Target, the ryanodine receptor Ryr from Planctomycetaceae: MKTYTPDPIDTSHIKLPTETLDLLEQLAANNHDVWARQRIQDGWTYGPKRDDDKKANPCLVPYNDLPESEKEYDRNTANEVLKAIVALGYRIEK

Starting antibody Fv, numbered sequentially along each chain: VH: QVQLVQSGAEVKKPGASVKVSCKASGYTFTDYKINWMRQAPGQGLEWMGWIDAKDGETKYADKFQGRVTFTLDTSISTAYMELSRLRSDDTAVYYCARQTKIYGLLLFWGQGTLVTVSS VL: DVVMTQSPLSLPVTLGQPASISCRSSQSLVKEGGHTLLHWYLQKPGQSPQLLIYKVSDRSSGVPDRFSGSGSGTDFTLKISRVEAEDVGVYYCMQRTHDPLTFGQGTKLEIK

Here is the predicted structure of the unmutated complex.
Amino acid sequence: MKTYTPDPIDTSHIKLPTETLDLLEQLAANNHDVWARQRIQDGWTYGPKRDDDKKANPCLVPYNDLPESEKEYDRNTANEVLKAIVALGYRIEK
Amino acid sequence: QVQLVQSGAEVKKPGASVKVSCKASGYTFTDYKINWMRQAPGQGLEWMGWIDAKDGETKYADKFQGRVTFTLDTSISTAYMELSRLRSDDTAVYYCARQTKIYGLLLFWGQGTLVTVSS
Amino acid sequence: DVVMTQSPLSLPVTLGQPASISCRSSQSLVKEGGHTLLHWYLQKPGQSPQLLIYKVSDRSSGVPDRFSGSGSGTDFTLKISRVEAEDVGVYYCMQRTHDPLTFGQGTKLEIK
Repeated sequence: MKTYTPDPIDTSHIKLPTETLDLLEQLAANNHDVWARQRIQDGWTYGPKRDDDKKANPCLVPYNDLPESEKEYDRNTANEVLKAIVALGYRIEK
Repeated sequence: QVQLVQSGAEVKKPGASVKVSCKASGYTFTDYKINWMRQAPGQGLEWMGWIDAKDGETKYADKFQGRVTFTLDTSISTAYMELSRLRSDDTAVYYCARQTKIYGLLLFWGQGTLVTVSS
Repeated sequence: DVVMTQSPLSLPVTLGQPASISCRSSQSLVKEGGHTLLHWYLQKPGQSPQLLIYKVSDRSSGVPDRFSGSGSGTDFTLKISRVEAEDVGVYYCMQRTHDPLTFGQGTKLEIK
């Protein structure tokens, strides 16, 4: 069995307009809320340490209260989604 | 298209006040902060402060604390800067700029408003 | 407040030649868990400032690749590989890592 090596879409050539930084933050926050809502529906609650047996997770807080490192994961994912849309031949227009 | 349009030039006497408007379009006004800067003739840019259009929270640079007031009229997507007790060294071009949601970028600027203070 | 010091303050350049502008901060612009929020603006004659470079080295969309930014900590540089007539104006660095935001004094680039 080979080791899993992630191979995301090559977006190195995609340059998004600078104003999409605002869209990026909105999408990152939305991604967090979608995740958190599903967790809450599954019976998870806030806890200061992750505990899978008790279904407790410290990230079950509003997006703005997340550590910057956690926000950055959501931002990076959202950014790569936006770039991948363009790399796959679509346009993003308001 | 994001656009910030400022009120026209003003001539004031020392001791008066001036109120500069900044009308925003092309985005949801209440989602962003508006920063104010000024630039005296031949001089560099100077930050005066910001107002958060969400709730009217303000931050003023220490130099202007007590003389400057930022206000909003959200019904017409307009921010205001009022500077009181004007002095001749307040002669400058005054700019508004919308801040991005992250990194604190001043990406969109108004065209500037010249305020001349002379006796 | 963080003091931003630019050099030179006046920069006459021959068309087609490189230009380099230094910006130094009185405090490190690196914050725990964060970005280095050092940005560069150009104010062309008679115009409002416009963003050129953000986060030290990222070009704003529409900015030609002859512009580049670099640096870390307290020392930052904006370079123009080949100056064109449209590059005339005053260049400002600005930091947003620390409150309040502060600008450098400006560097006036002119064609000699």

All structures and binding outcomes described here were predicted by computation, and none was measured in an assay.

The first mutant changed Y to D at position H:32 (H: and L: mark the binder's heavy and light chains, and target residues have no prefix). In the starting design, which served as the initial reference, H:Y32 lay in CDR-H1 against the target's D22. Predicted affinity was essentially unchanged, and the substitution was not kept. The aspartate made no stable target contact, and the salt bridge from H:R98 to D22 disappeared. H:I102 gained packing against L21 and a backbone hydrogen bond to D22, which may have compensated.

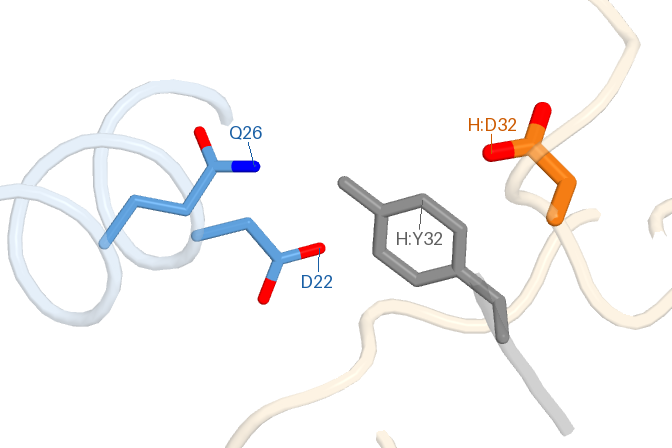
Y to D at position H:32 near D22 and Q26, with the old side chain gray, the new one orange and target residues blue. In every panel, a dashed line is a polar contact in that particular model; only those that persist from model to model count as bonds in the text.

The next mutant altered CDR-H3 with I to F at position H:102, L to N at position H:107 and F to W at position H:108. H:I102 had touched E25 and R75, H:L107 had touched T18 and E19, and H:F108 had rested on E19. Predicted affinity decreased sharply. No reliable binding arrangement emerged, so contacts could not explain the loss or assign it to one substitution.

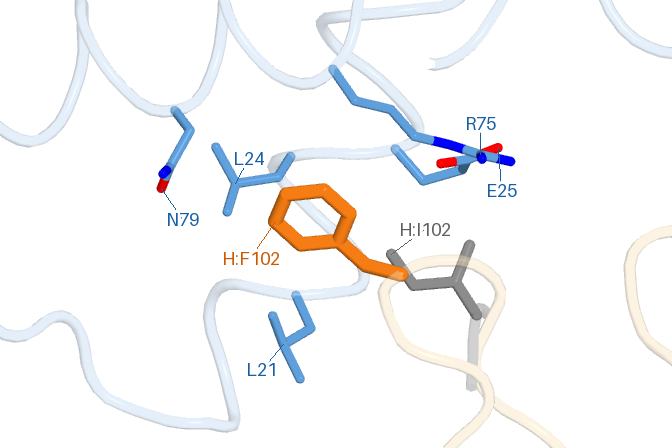
I to F at position H:102, with target residues L21, L24, E25, R75 and N79.

Y to D at position H:27 was paired with T to A at position H:100. The CDR-H1 tyrosine had only grazed K94, while the CDR-H3 threonine had sat against D22. The pair left predicted affinity about level and was set aside. H:D27 formed a salt bridge with K94, H:A100 scarcely reached D22, and H:Y32 exchanged its packing on D22 for a hydrogen bond. Gains and losses may have cancelled, or each may have mattered little.

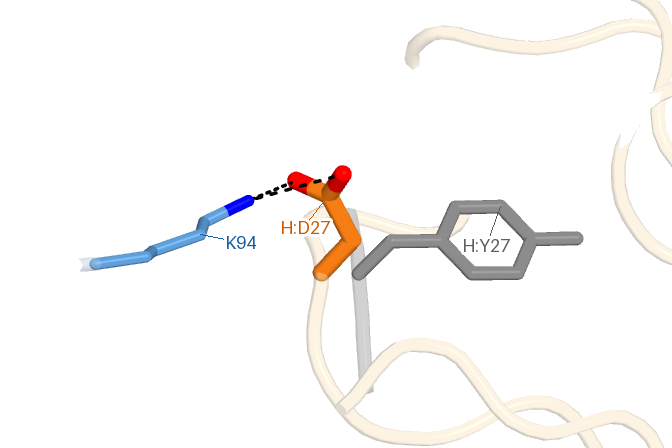
Y to D at position H:27, beside the target's K94.

A single substitution followed, K to L at position H:101 in CDR-H3. The lysine had lain along D22, E25 and Q26, with a backbone hydrogen bond to D22. Predicted affinity increased, and this mutant became the reference. Leucine kept the same contacts, so they alone did not explain the gain. Lysine had formed no salt bridge despite its acidic neighbors, and leucine may have covered the same helical surface without the cost of partly burying a charge.

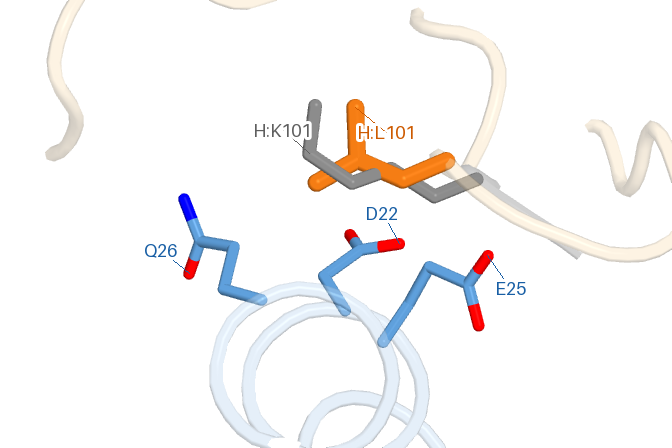
K to L at position H:101, with target residues D22, E25 and Q26.

Onto that reference went Y to K at position H:32, I to N at position H:102 and Y to E at position L:54. H:Y32 had contacted D22, H:I102 had spanned L21, E25 and R75, and the framework residue L:Y54 had leaned on L21. The result was a large decrease in predicted affinity. H:K32 still touched D22 and H:N102 made hydrogen bonds to E25 and the L21 backbone, but L:E54 only brushed T18 and L21. Replacing an aromatic ring with a charge beside hydrophobic L21 was a plausible cause, though it was not isolated.

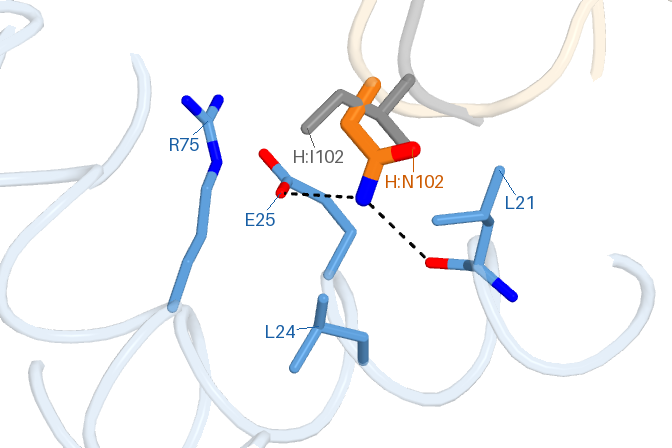
I to N at position H:102, with target residues L21, L24, E25 and R75.

I to N at position H:102 was then tested alone, again replacing the isoleucine that touched L21, E25 and R75. Predicted affinity held steady, and the reference stayed. Asparagine packed against L21 and E25 and hydrogen-bonded to E25 and the L21 backbone. Hydrogen bonds also appeared from H:Y103 to E72 and between the backbones of L:G33 and S69. These polar contacts seemed only to repay the loss of a hydrophobic side chain. The preceding decrease therefore probably involved H:K32, L:E54 or both.

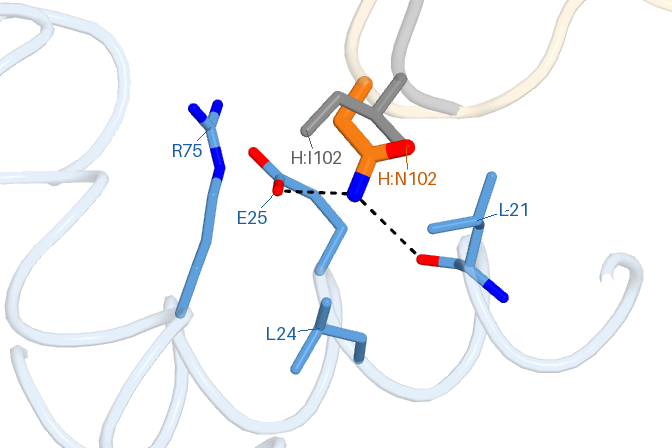
I to N at position H:102, shown among the target's L21, L24, E25 and R75.

In CDR-L2, R to Q at position L:59 replaced an arginine that had made a backbone hydrogen bond to K15. There was no appreciable change in predicted affinity, and the mutant was not adopted. Glutamine also hydrogen-bonded to K15, suggesting that one polar contact had stood in for another.

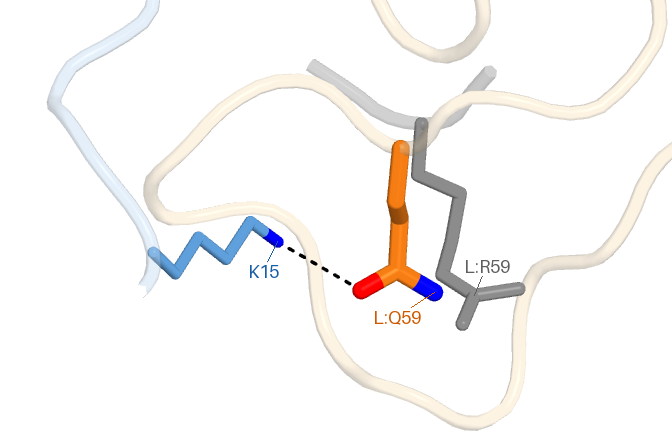
R to Q at position L:59, beside the target's K15.

Another mutant combined D to W at position H:31, L to H at position H:101 and G to R at position L:33. H:D31 in CDR-H1 had been in marginal contact with Q26, as had L:G33 in CDR-L1 with E68, whereas H:L101 had covered D22, E25 and Q26. Predicted affinity decreased steeply, and the binder could not be placed on the target with confidence. Added bulk or loss of the leucine might have been responsible, but there were no dependable contacts to judge by.

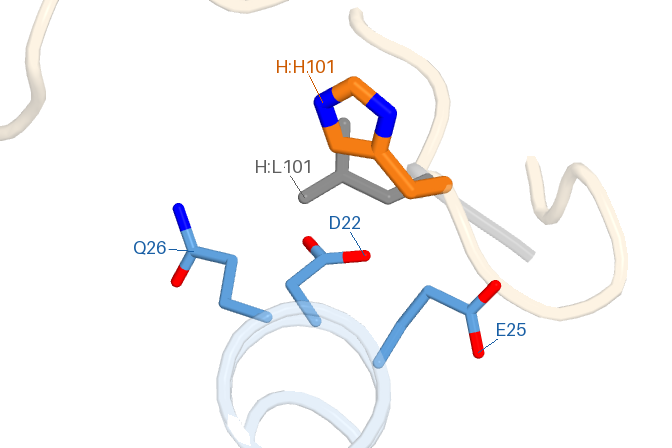
L to H at position H:101, laid onto the earlier design's pose near target residues D22, E25 and Q26.

I to N at position H:102 and R to Q at position L:59 returned together with G to A at position L:34. The isoleucine had touched L21, E25 and R75, the arginine had bonded to K15, and the CDR-L1 glycine had lacked any lasting contact. This combination increased predicted affinity, and all three substitutions entered the reference. H:N102 made its earlier hydrogen bonds, as did H:Y103 and L:G33, while L:Q59 bonded to K15 and L:A34 settled against E68. Because the other two substitutions had been neutral singly, alanine's added methyl group was a likely contributor, although a joint effect could not be excluded.

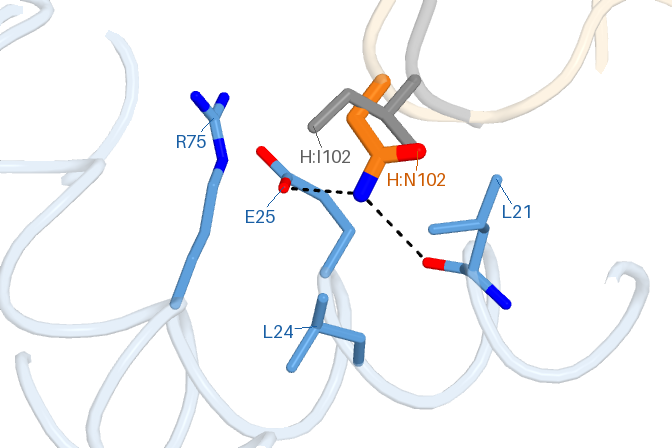
I to N at position H:102, with L21, L24, E25 and R75 of the target.

Next came Y to F at position H:32 with N to M at position H:102. The tyrosine had rested on D22, and the asparagine had packed and hydrogen-bonded with L21 and E25. Predicted affinity increased, making this the new reference. H:F32 stayed on D22, while H:M102 reached across L21, L24, E25 and R75. H:L105 took over from H:Y103 against L21, and H:T100 eased away from D22. A long, flexible, nonpolar side chain plausibly suited the patch around L21 and L24, but its effect was not separated from removal of the tyrosine hydroxyl.

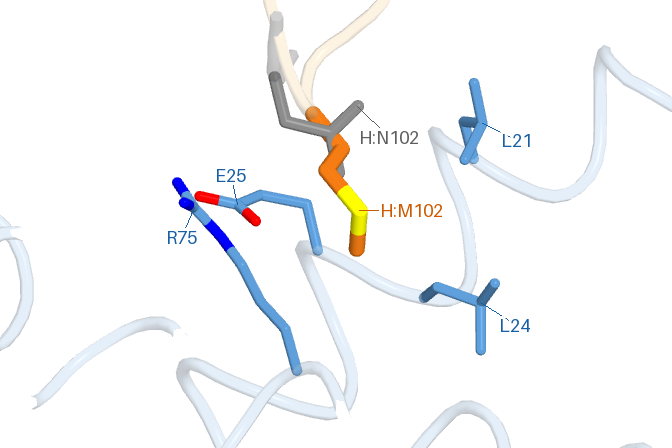
N to M at position H:102, with target residues L21, L24, E25 and R75.

F to Y at position H:108 added a hydroxyl to a ring that had lain against E19. Predicted affinity stayed about the same, and phenylalanine was retained. Tyrosine made the same contact without a new hydrogen bond to the target, so the hydroxyl appeared to be tolerated but of little use.

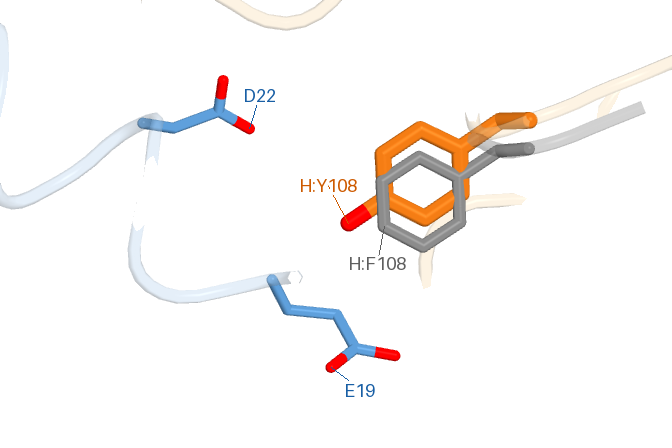
F to Y at position H:108, near the target's E19 and D22.

L to K at position H:101 restored the starting residue where leucine had covered D22, E25 and Q26. Predicted affinity decreased, so leucine stayed. Lysine preserved the backbone hydrogen bond to D22 and the packing on D22 and E25, but lost Q26. Leucine had now outperformed lysine in two backgrounds, suggesting that nonpolar coverage mattered more here than a charge opposite to the target's.

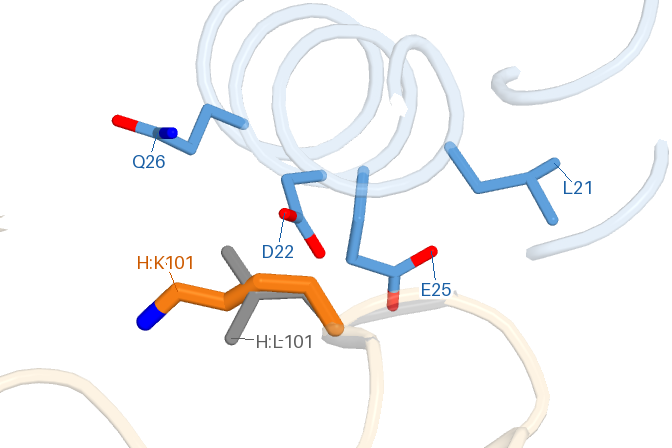
L to K at position H:101, with target residues L21, D22, E25 and Q26.

L to F at position H:101 was combined with Y to E at position L:54, replacing the leucine on D22, E25 and Q26 and the tyrosine on L21. A large decrease in predicted affinity followed. H:F101 retained the leucine's contacts, whereas L:E54 hardly reached T18 or L21, and L:A34 lost E68. As in the earlier mutant carrying L:E54, lost aromatic cover for L21 and extra negative charge near an acidic target were plausible causes. A penalty from the larger ring at H:101 also remained possible.

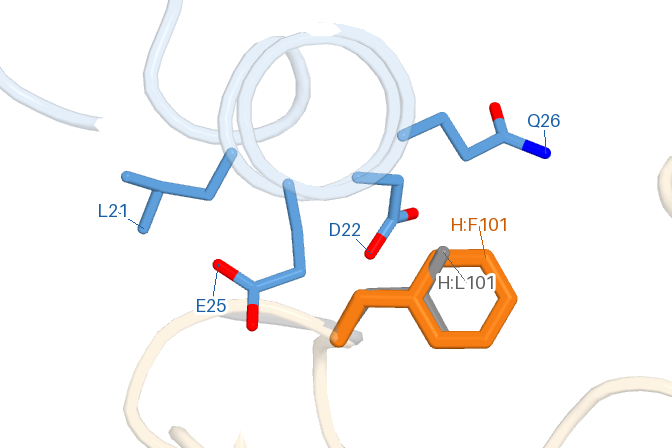
L to F at position H:101, with target residues L21, D22, E25 and Q26.

A further mutant carried Y to I at position H:103, G to A at position L:33 and Y to I at position L:54. H:Y103 in CDR-H3 had hydrogen-bonded to E72 and packed against E72 and R75, L:G33 had bonded backbone to backbone with S69, and L:Y54 had contacted L21. Predicted affinity decreased greatly. H:I103 had no persistent contact, L:A33 merely skimmed E68, and L:I54 only grazed T18. Isoleucine apparently lacked the reach of either tyrosine, and alanine may have disturbed the loop backbone, but their shares of the loss were unknown.

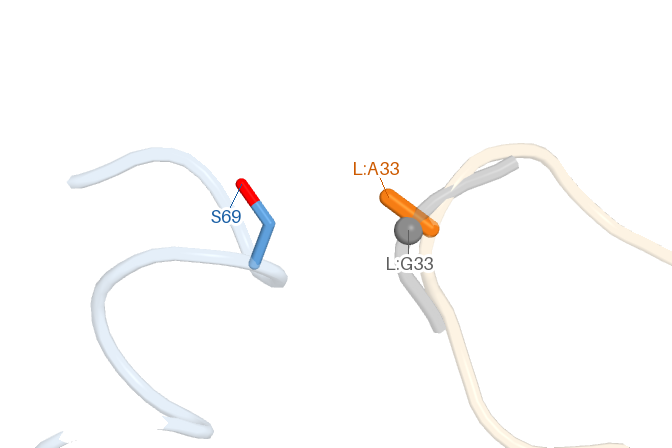
G to A at position L:33, beside the target's S69.

G to D at position H:26 and T to D at position H:100 were tested together. The CDR-H1 glycine had lightly touched K94, and the threonine had lightly touched L21 and D22. The mutant showed a steep decrease in predicted affinity. H:D26 gained a backbone hydrogen bond to K94, but H:D100 brought its negative charge close to D22. H:Y103 also lost its hydrogen bond to E72, and H:L105 left L21. Repulsion that unsettled CDR-H3 was the likeliest reading, though neither substitution was tested alone.

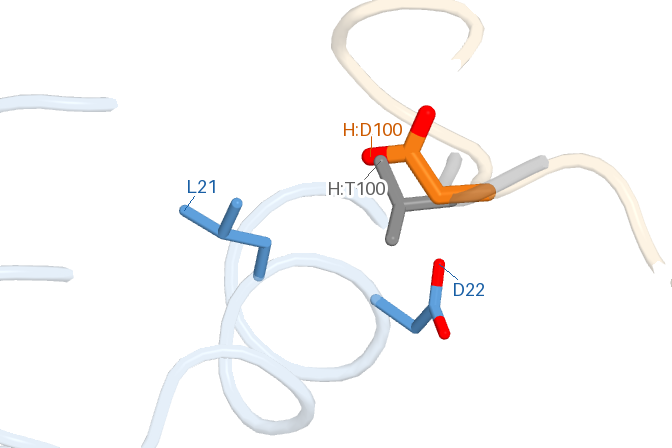
T to D at position H:100, near the target's L21 and D22.

In the light chain, G to L at position L:33 accompanied S to N at position L:61. The glycine had bonded to the S69 backbone, while the CDR-L2 serine had packed against P17 and hydrogen-bonded with the side chain and backbone of T18. Predicted affinity decreased, and neither substitution was kept. L:N61 reproduced the serine's contacts. L:L33 touched S69 but lost the backbone bond, and packing was also lost between L:A34 and E68 and between H:F108 and E19. This pointed tentatively to a CDR-L1 conformation that suited glycine.

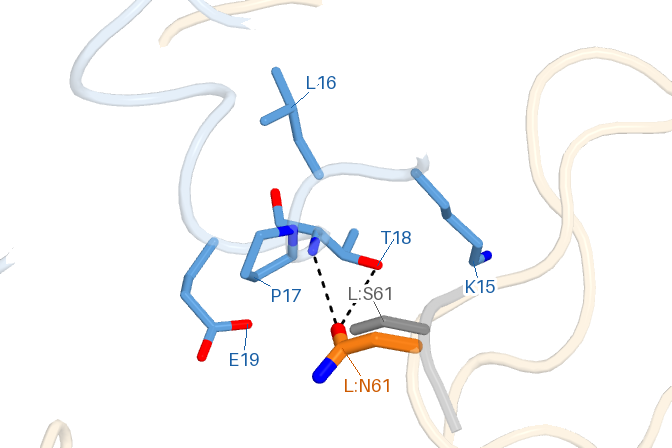
S to N at position L:61, with the target segment from K15 to E19.

S to I at position L:60 replaced a CDR-L2 serine that had hydrogen-bonded to T18. The substitution decreased predicted affinity and was dropped. Isoleucine packed against T18 without the hydrogen bond, while H:L105 lost L21 and H:L107 lost E19. A small hydroxyl-bearing side chain probably fitted this site better than a branched hydrophobic one.

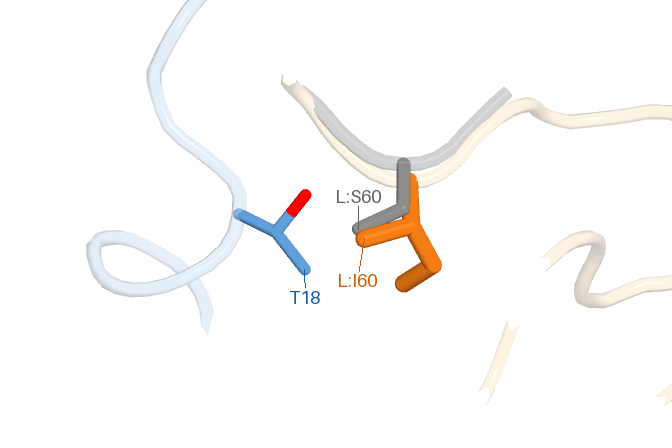
S to I at position L:60, beside the target's T18.

The best design overall was the reference established when H:F32 and H:M102 were introduced: VH: QVQLVQSGAEVKKPGASVKVSCKASGYTFTDFKINWMRQAPGQGLEWMGWIDAKDGETKYADKFQGRVTFTLDTSISTAYMELSRLRSDDTAVYYCARQTLMYGLLLFWGQGTLVTVSS VL: DVVMTQSPLSLPVTLGQPASISCRSSQSLVKEGAHTLLHWYLQKPGQSPQLLIYKVSDQSSGVPDRFSGSGSGTDFTLKISRVEAEDVGVYYCMQRTHDPLTFGQGTKLEIK

Relative to the start, it carried Y to F at position H:32, K to L at position H:101, I to M at position H:102, G to A at position L:34 and R to Q at position L:59. Together these gave a large increase in predicted affinity, with an interface modelled at moderate confidence.

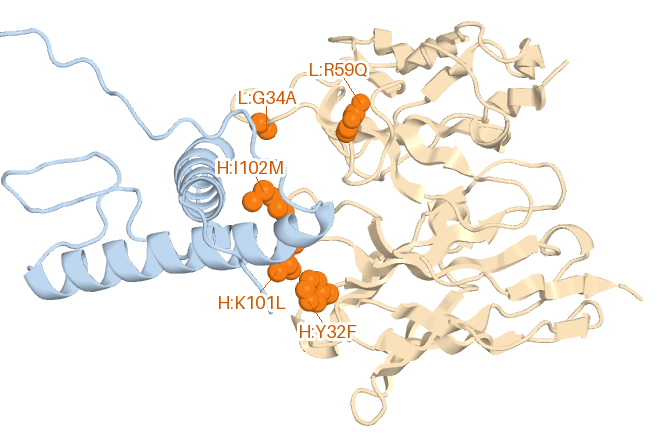
The whole final complex, with the target pale blue, the binder pale orange and side chains that differ from the start as orange spheres.

Overall, the predictions favored nonpolar coverage of the target helix from L21 to Q26, despite its acidic residues. The clearest preference was leucine over lysine at H:101. Methionine at H:102 with phenylalanine at H:32 was favored as a pair, and alanine at L:34 as part of a combination. H:L105 and aromatic L:Y54 covered L21, H:L107 lay on T18 and E19, and either phenylalanine or tyrosine served at H:108. Around this packing, the best model used polar contacts from H:R98 to D22, from H:Y103 and L:H35 to E72, from L:S60 and L:S61 to T18, and from the L:G33 backbone to S69.

The predictions disfavored replacing the small polar side chain at L:60 with isoleucine. On the less direct evidence of combined substitutions, they also argued against placing an acid at H:100 beside D22, enlarging the glycine at L:33, or giving up the tyrosines at L:54 and H:103.